Scientist: The target is DNA-3-methylpurine glycosylase, a DNA repair enzyme from Alphaproteobacteria, possibly just one domain of it.

Its sequence is: MAKKLKYWFDRDCAFKIATAIKPHFEALNIEEYADMVEKGIDGLELKDRVFVMAQALRVHMPRDYKKTSQILHKSLGPTLETEEGMFSKGYWLMPVARLVEEFGTDYFDISMDLCAEITKRNTSEYAVRPYIELDPEKALDFMKNWAGSENAHVRRLAVEGGRPRLPWAKHLPIFIEDPEPMLDLVEPLKTDPSRYVRKSVANLINDVSKDHPERIGELVKDWSTIDHPYTQWILKHGTRTLRK

The starting 66-residue minibinder is: MSEKDLKEYKEWMEEAYYVFSLENINNPLLDELDDIGDEFFEAAEDGDFEKMKELYKKFEKLEEKL

This is the structural model for those sequences.
Amino acid sequence: MAKKLKYWFDRDCAFKIATAIKPHFEALNIEEYADMVEKGIDGLELKDRVFVMAQALRVHMPRDYKKTSQILHKSLGPTLETEEGMFSKGYWLMPVARLVEEFGTDYFDISMDLCAEITKRNTSEYAVRPYIELDPEKALDFMKNWAGSENAHVRRLAVEGGRPRLPWAKHLPIFIEDPEPMLDLVEPLKTDPSRYVRKSVANLINDVSKDHPERIGELVKDWSTIDHPYTQWILKHGTRTLRK
Amino acid sequence: MSEKDLKEYKEWMEEAYYVFSLENINNPLLDELDDIGDEFFEAAEDGDFEKMKELYKKFEKLEEKL
């Protein structure tokens, strides 16, 4: 059942990516990119296919990462109008996010800005994590700004990307050891109007409770006094580990 | 259970996570799926095959509810 999704990352997906880029980079050879992808993905599962597509894209884009980033920034397609259904519409951007994740770390600001744009169309929570590990104080500055965005997907990225225990990703030891920067970041989001953002806030609280149950107990005491259904919803889902 | 089996289970569960986390943000089963995903990834990095088998069984029961 789930293994059908790996076949979405194929030659046709490569064509979709290259077609979006071509108007902004006329030198791109669509057929050569698609050929490289098709040859490289044989026998691979979903994440390895996405990596091959990102690696091939890096090879077929300008060697200058700043120029590549500028082109990709123009090539992302329209933003989502809703806070739902991102995989079926945005999956083709997973190799673009993976390119930033793997090859963009020498260009911190440019890459973080691109992650915020990608996330408006398809989530970037995995892509930002190498940047958090590289320079957590600088990354937190970006994430604090994102938490104040009018765009719910950008606010969600600020939270989900910094989860100490993000599923299917390497943990972030700095936030496991010291959760306070992330707890400070989510404080203004305790009544967020977006269900998508509230779910990430709840998950962050739950992550922190696995390593700091007493600290989350204090947060619960504080937030339980708030007469707001969104805050109460967050607490219910964010304390699921503590109730075990 | 072989190392090959555990790799296939990891990939299967990870794909299910993408589908549910991106297409079904209101599904209450996402809490449990999130927790399984974190624990399984950690067990895989630790080489804890018994924990991985336990978590896969939890996933199979969860998948039946989908």
């Amino acid at each position: 059942m789930a293994k059908k999704l790996k076949y979405w990352f194929d030659r046709d997906c490569a064509f979709k990516i290259a077609t979006a880029i071509k108007p902004h980079f006329e030198a791109l050879n669509i057929e050569e990119y698609a050929d490289m992808v098709e040859k490289g993905i044989d026998g691979l599962e979903l994440k390895d296919r996405v990596f091959v597509m990102a690696q091939a894209l890096r090879v077929h884009m300008p060697r200058d990462y700043k120029k590549t980033s500028q082109i990709l920034h123009k090539s992302l397609g329209p933003t989502l109008e809703t806070e739902e259904g991102m995989f079926s519409k945005g999956y083709w951007l997973m190799p673009v996010a993976r390119l930033v994740e793997e090859f963009g770390t020498d260009y911190f600001d440019i890459s973080m800005d691109l992650c915020a744009e990608i996330t408006k169309r398809n989530t970037s929570e995995y892509a930002v994590r190498p940047y958090i590990e590289l320079d957590p104080e600088k990354a937190l500055d970006f994430m604090k700004n994102w938490a104040g965005s009018e765009n719910a997907h950008v606010r969600r990225l600020a939270v989900e990307g910094g989860r100490p225990r993000l599923p299917w990703a390497k943990h972030l030891p700095i936030f496991i050891e010291d959760p306070e920067p992330m707890l400070d970041l989510v404080e203004p989001l305790k009544t967020d109007p977006s269900r998508y953002v509230r779910k990430s806030v709840a998950n962050l609280i739950n992550d922190v409770s696995k390593d700091h149950p007493e600290r989350i107990g204090e947060l619960v005491k504080d937030w339980s006094t708030i007469d707001h259904p969104y805050t109460q919803w967050i607490l219910k889902h964010g304390t699921r580990t503590l109730r075990k | 259970m072989s190392e090959k089996d555990l790799k296939e289970y990891k990939e299967w569960m990870e794909e299910a996570y993408y589908v549910f986390s991106l297409e079904n943000i209101n599904n209450p089963l996402l809490d449990e799926l999130d927790d399984i995903g974190d624990e399984f990834f950690e067990a895989a990095e630790d080489g804890d095959f018994e924990k991985m088998k336990e978590l896969y069984k939890k996933f199979e029961k969860l998948e039946e509810k989908l």

What is the site like?

Colleague: It mixes hydrophobic target residues, including Leu5, Phe87 and Trp168, with charged ones such as Glu45, Lys47 and Arg240. The binder meets it mainly with helices 1 and 2. All structures and changes in binding here are computed predictions rather than laboratory measurements.

Scientist: What does the first replacement, G37I in helix 2, do?

Colleague: The modelled interface improves, making this the running best. Glycine has no steady contact, whereas isoleucine rests against the target's Pro167 and Trp168, probably filling a hydrophobic gap. The backbone of binder Leu30 also gains a hydrogen bond to target Lys199.

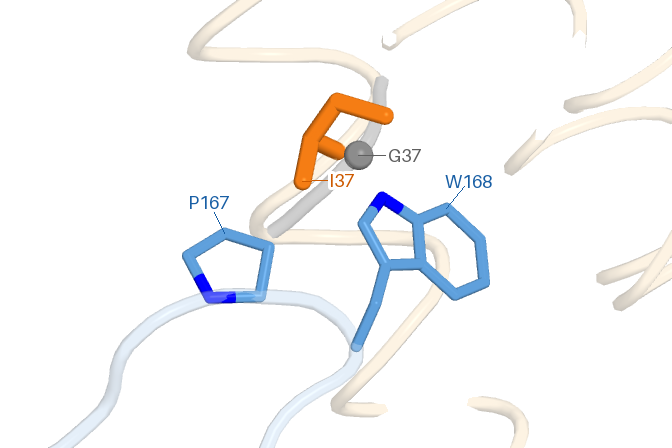
G37I beside target Pro167 and Trp168, with the old residue gray, the new one orange and target residues blue. The close-ups each come from a single predicted structure, whose polar contacts are dashed; the text counts only contacts that most of the models share.

Scientist: What about E15M and Y17V in helix 1, with P28Y in the loop?

Colleague: The interface deteriorates sharply, and the binder cannot be placed reliably. Previously, Glu15 touches target Leu46, Tyr17 lies against target Trp168, and Pro28 grazes target Arg195. Losing the aromatic packing may matter, but the replacements cannot be separated.

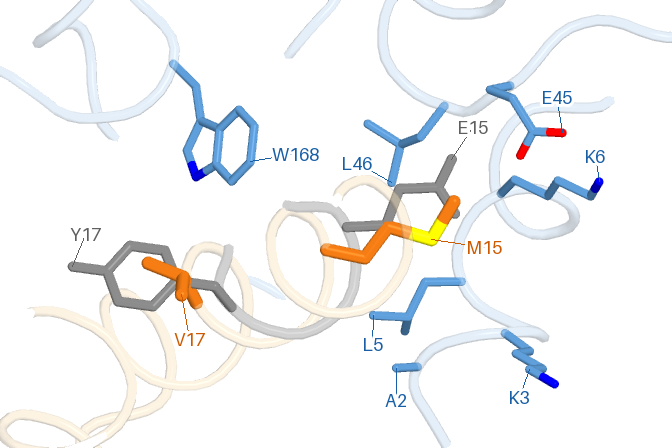
E15M and Y17V near target Leu5, Glu45, Leu46 and Trp168.

Scientist: And W12Q and L22Q in helix 1, plus D38K in helix 2?

Colleague: A large deterioration follows. Position 12 loses only glancing contacts. Gln22 keeps target Met86 but loses leucine's packing with Phe87 and Thr123. Lys38 trades salt bridges to target Lys210 and Arg240 for likely repulsion from Arg240.

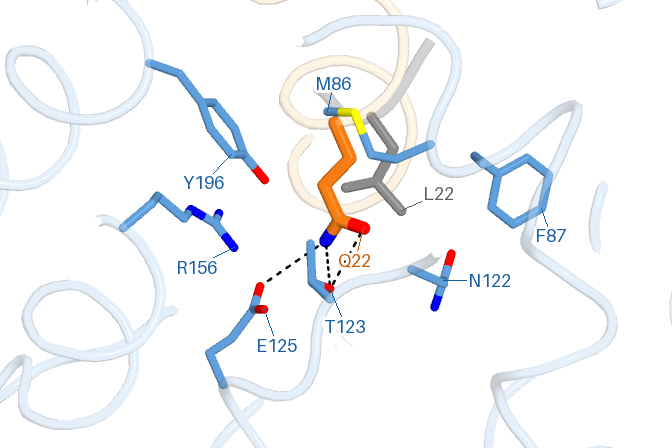
L22Q among target Met86, Phe87 and Thr123.

Scientist: How do E14Q and Y18F, both in helix 1, fare?

Colleague: The modelled interface is essentially unchanged, so neither is kept. Gln14 swaps a salt bridge with target Lys47 for a hydrogen bond to Tyr126. Phe18 retains target Met94 and meets Phe87 and Tyr126 instead of Thr123. These exchanges may balance out.

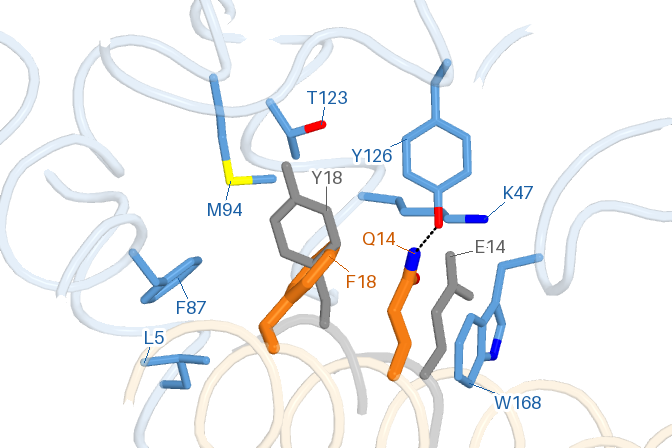
E14Q and Y18F with target Lys47, Phe87, Met94 and Tyr126.

Scientist: What of K10W and M13V, on the same helix?

Colleague: The interface holds about level, and the running best stays. Lys10 only brushes target Trp168, and tryptophan finds no steady partner. Valine preserves methionine's contact with that ring, so little seems to be gained or lost.

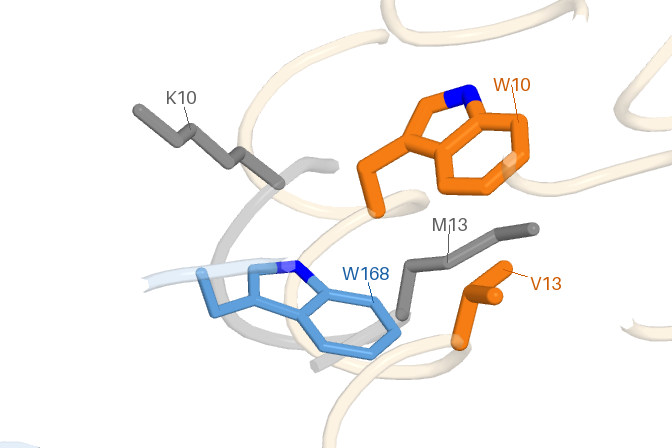
K10W and M13V near target Trp168.

Scientist: This round combines Y17F with D34K and F41L in helix 2. What happens?

Colleague: The interface deteriorates badly, leaving no dependable pose. In the running best, Asp34 pairs with target Lys199, which a lysine would probably repel. Binder Tyr17 and Phe41 both lean on target Trp168, so altered packing could contribute too.

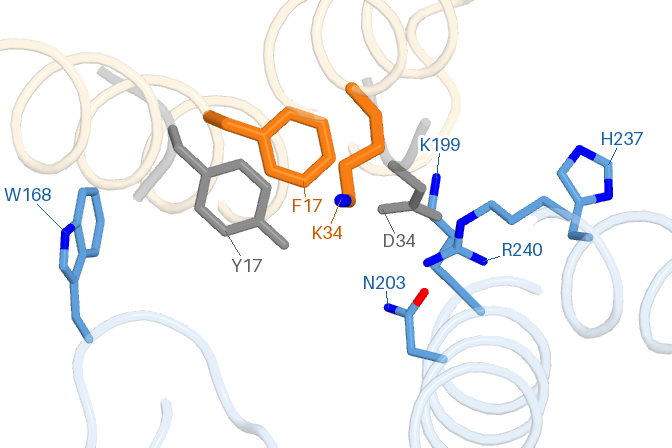
D34K and Y17F with target Trp168, Lys199, Asn203 and His237.

Scientist: And N26P alone, in the loop?

Colleague: This improves the modelled interface and is carried forward. Asparagine's hydrogen bond to target Glu83 gives way to proline packing against Glu84, and the binder shifts. Its Glu11, Glu15 and Tyr17 gain polar contacts with target Lys4, the Leu5 backbone and Glu125, respectively. Proline restricts the backbone, which may favor this placement.

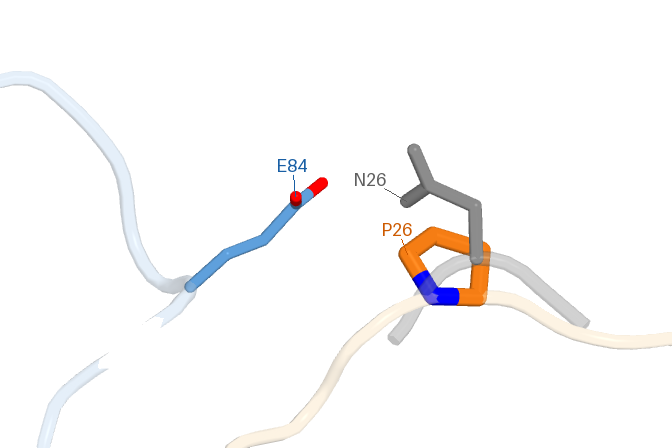
N26P beside target Glu84.

Scientist: What comes of E15W with D38Q?

Colleague: The interface improves, and both join the running best. Trp15 stays against target Leu5, though it loses the backbone hydrogen bond. Gln38 exchanges a salt bridge with target Lys199 for a hydrogen bond to Arg163, while binder Asp35 gains a bridge to target Arg240. Helix 2 may sit better, but neither replacement earns the credit alone.

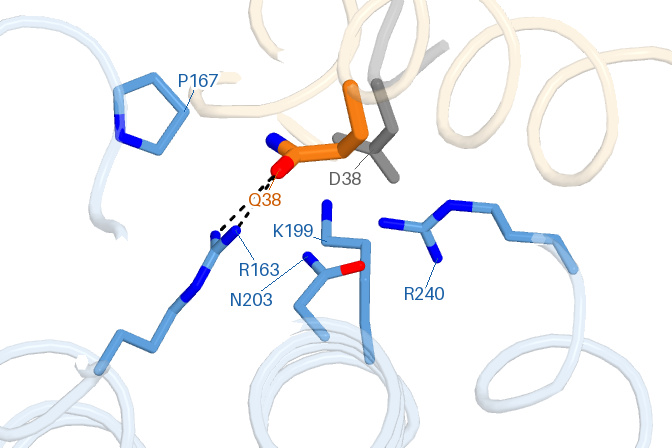
D38Q among target Arg163, Lys199, Asn203 and Arg240.

Scientist: How about E11R in helix 1, with Q38D and E39D in helix 2?

Colleague: The modelled interface deteriorates greatly. Arg11, Asp38 and Asp39 form salt bridges with target Glu45, Arg240 and Lys244, respectively. However, Glu11's bridge to target Lys4, Gln38's bond to target Arg163 and binder Asp34's bridge to target Arg195 disappear. New charge pairs apparently need not compensate for those displaced.

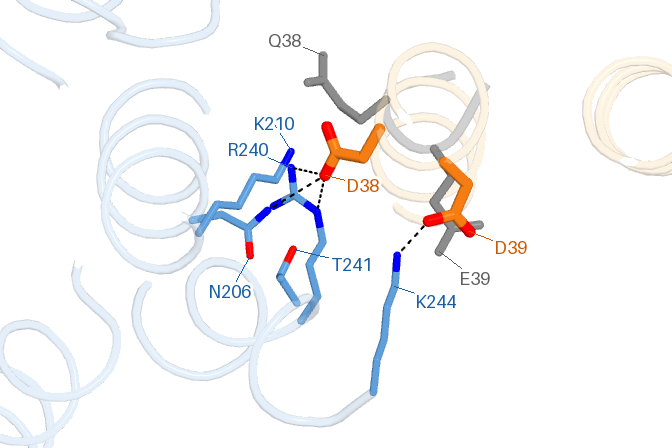
Q38D and E39D near target Asn206, Arg240 and Lys244.

Scientist: What does E42P do in helix 2?

Colleague: It causes a steep deterioration. Glutamate bridges to target Lys210 and Arg240, whereas proline scarcely reaches Lys210. Binder Asp34 also loses its salt bridges, suggesting that proline, which lacks a backbone amide hydrogen, disturbs the helix more widely.

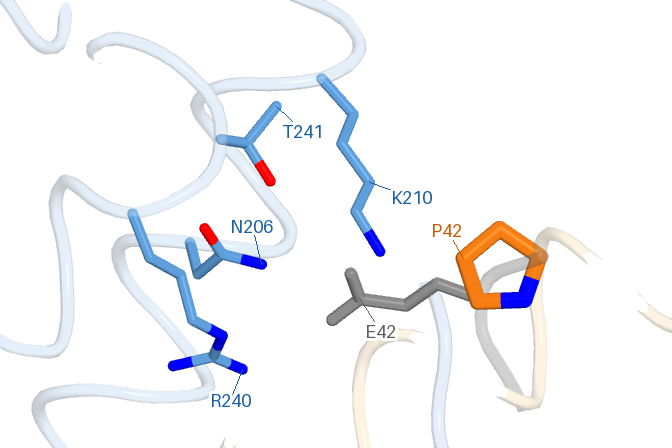
E42P near target Asn206, Lys210 and Arg240.

Scientist: And E23D with N24Y, where helix 1 meets the loop?

Colleague: The interface deteriorates severely. Asp23 preserves glutamate's hydrogen bonds to target Gly85, Phe87 and Ser88. Tyr24 lies against target Glu83 and Arg195 but loses asparagine's hydrogen bonds to them. That makes position 24 the likelier cause, though it is not isolated.

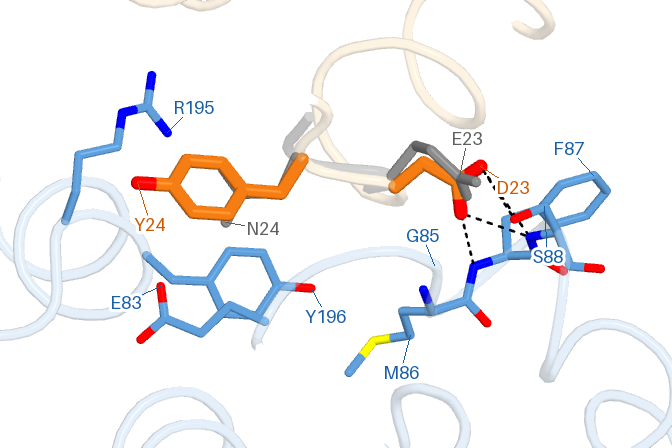
E23D and N24Y with target Glu83, Ser88, Arg195 and Tyr196.

Scientist: What about E39K by itself?

Colleague: Here the modelled interface deteriorates markedly. Both side chains touch target Arg240, while binder Leu22 loses contact with target Phe87. The contacts explain little, but a positive charge plausibly sits poorly near target Arg240 and Lys244.

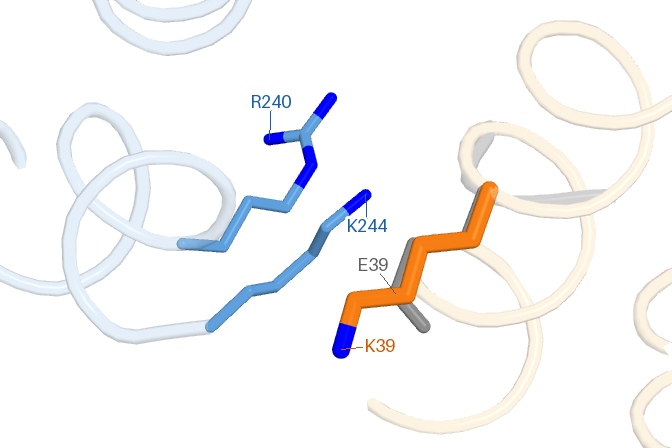
E39K beside target Arg240 and Lys244.

Scientist: Take W15D, I25W in the loop and E63Y in helix 3. How do they fare?

Colleague: Together they bring a large deterioration. Asp15 keeps target Leu5 but approaches the target's negatively charged Glu45, and the new aromatic rings only skim the surface. The binder shifts, losing salt bridges from its Lys7 and Glu11. Any of the replacements could drive that movement.

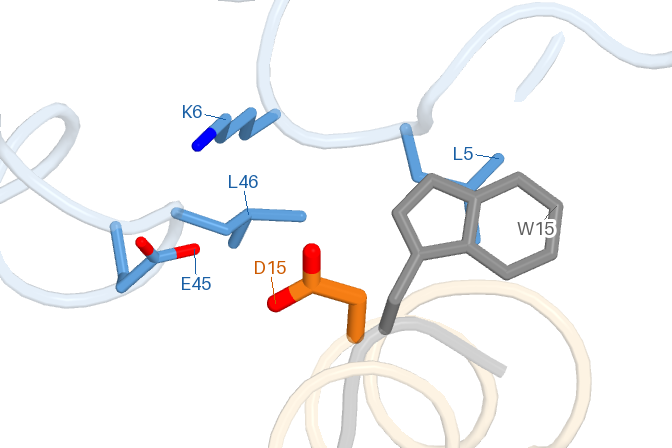
W15D near target Leu5, Glu45 and Leu46.

Scientist: And I25H, with D31E and Q38D in helix 2?

Colleague: The interface deteriorates substantially. His25 gains a hydrogen bond to target Glu84, but Glu31 loses aspartate's salt bridge to target Arg195 and hydrogen bond to Trp233. Asp38 leaves target Arg163 for Lys199. Position 31 keeps its charge, so side-chain length may matter there.

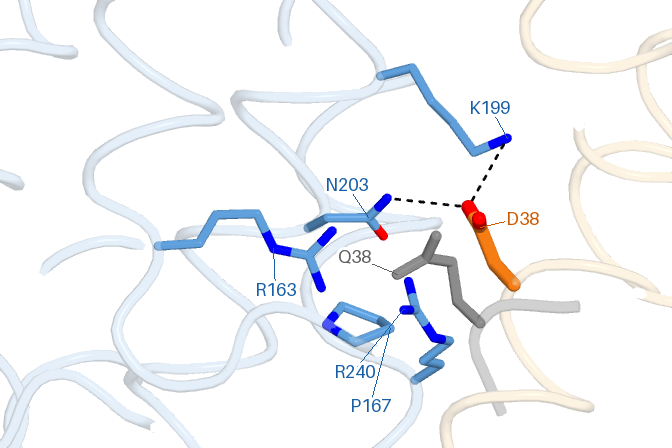
Q38D among target Arg163, Lys199 and Asn203.

Scientist: What follows from K7H in helix 1, with D35I and E42Q in helix 2?

Colleague: The modelled interface deteriorates heavily. Each replacement removes charge pairing: position 7 with target Glu45, 35 with target Arg240, and 42 with target Lys210 and Arg240. The new side chains still touch the target, but probably cannot replace that attraction.

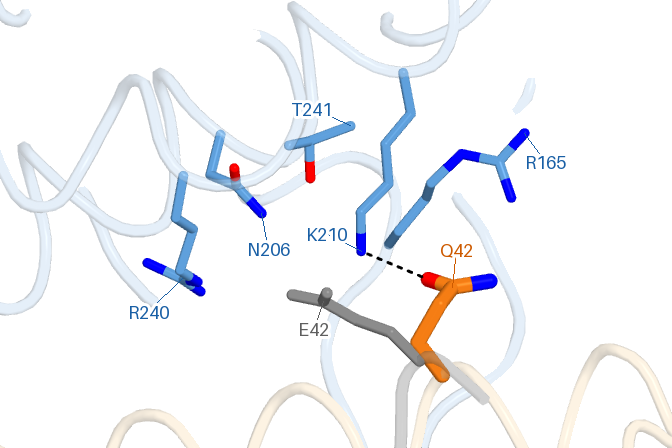
E42Q near target Asn206, Lys210 and Arg240.

Scientist: How does a round of E11R, W15D and E39D turn out?

Colleague: The interface improves, and all three are kept. Asp39 adds salt bridges to target Arg240 and Lys244, and Asp15 makes a hydrogen bond to the target's Leu5 backbone that tryptophan lacks. These may outweigh Arg11 facing target Lys4 with a like charge in place of a salt bridge. Each replacement also appears in an earlier losing round, so its companions evidently matter.

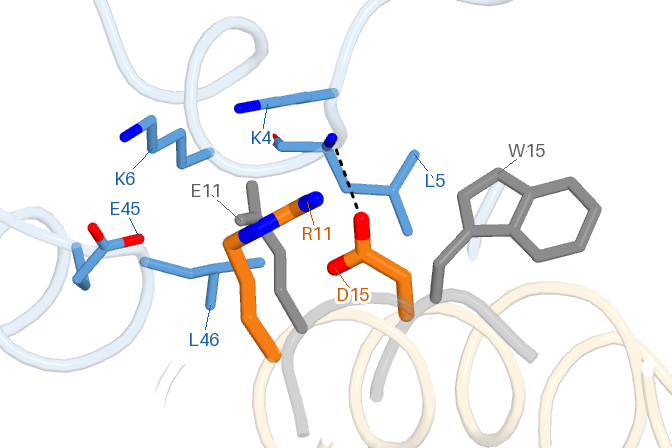
E11R and W15D near target Lys4, Leu5 and Glu45.

Scientist: What about D15L, D34A and E42R?

Colleague: The interface deteriorates drastically, with no trustworthy placement. The replacements remove the acids that bond to the target's Leu5 backbone, Arg195 and Lys199, and Lys210 and Lys244, respectively. Arg42 would probably also repel those last two lysines.

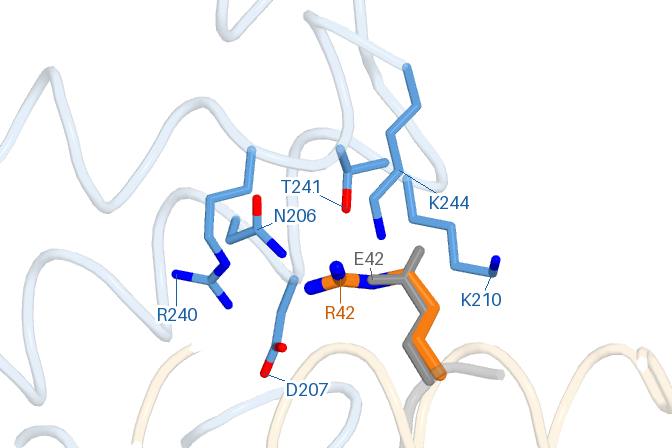
E42R laid onto the earlier pose, near target Lys210, Thr241 and Lys244.

Scientist: And D34G alone?

Colleague: The modelled interface deteriorates sharply. Aspartate's salt bridges to target Arg195 and Lys199 vanish, and glycine makes no lasting contact. This isolates position 34 as important, although glycine may loosen the helix as well as removing the charge.

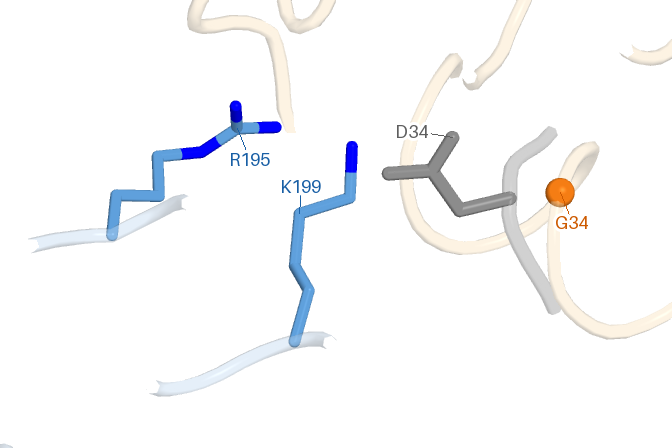
D34G beside target Arg195 and Lys199.

Scientist: Which design is best overall?

Colleague: The one carrying E11R, E15D, N26P, G37I, D38Q and E39D relative to the start. Its modelled interface is greatly improved and confidently predicted.

Its sequence is: MSEKDLKEYKRWMEDAYYVFSLENIPNPLLDELDDIIQDFFEAAEDGDFEKMKELYKKFEKLEEKL

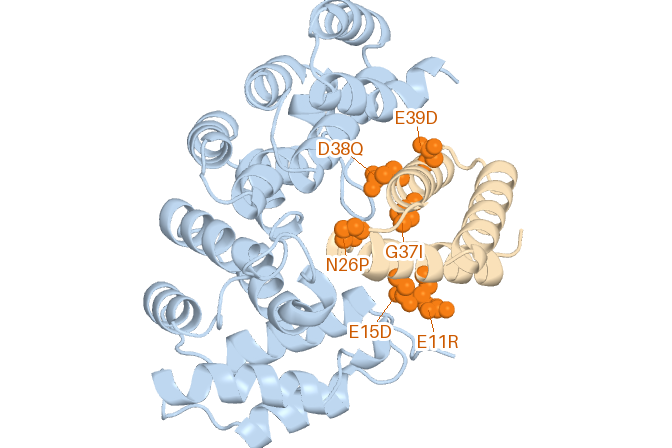
The final complex, with the target pale blue, the binder pale orange and side chains that differ from the start as orange spheres.

Scientist: So what does this target want from a binder?

Colleague: The predictions favor an acidic face on helix 2. Binder Asp31, Asp34, Asp35, Asp39 and Glu42 meet the target's basic stretch of Arg195, Lys199, Lys210, Arg240 and Lys244. Single replacements support positions 34, 39 and 42 most directly. Neutral glutamine seems to suit 38, though that evidence comes from combinations.

They also favor hydrophobic packing: aromatic binder residues at 17 and 41 against target Trp168, and an aromatic at 18 and leucine at 22 around target Phe87. Binder Asp15, Glu23 and Asn24 supply hydrogen bonds to the target's backbone. Isoleucine at 37 and proline at 26 each help as single replacements, although Ile37 is not among the final contacts.

The predictions argue against positive charges facing the basic stretch, proline at 42 and glycine at 34. Less certainly, they discourage a polar residue at 22 or a bulky ring at 24.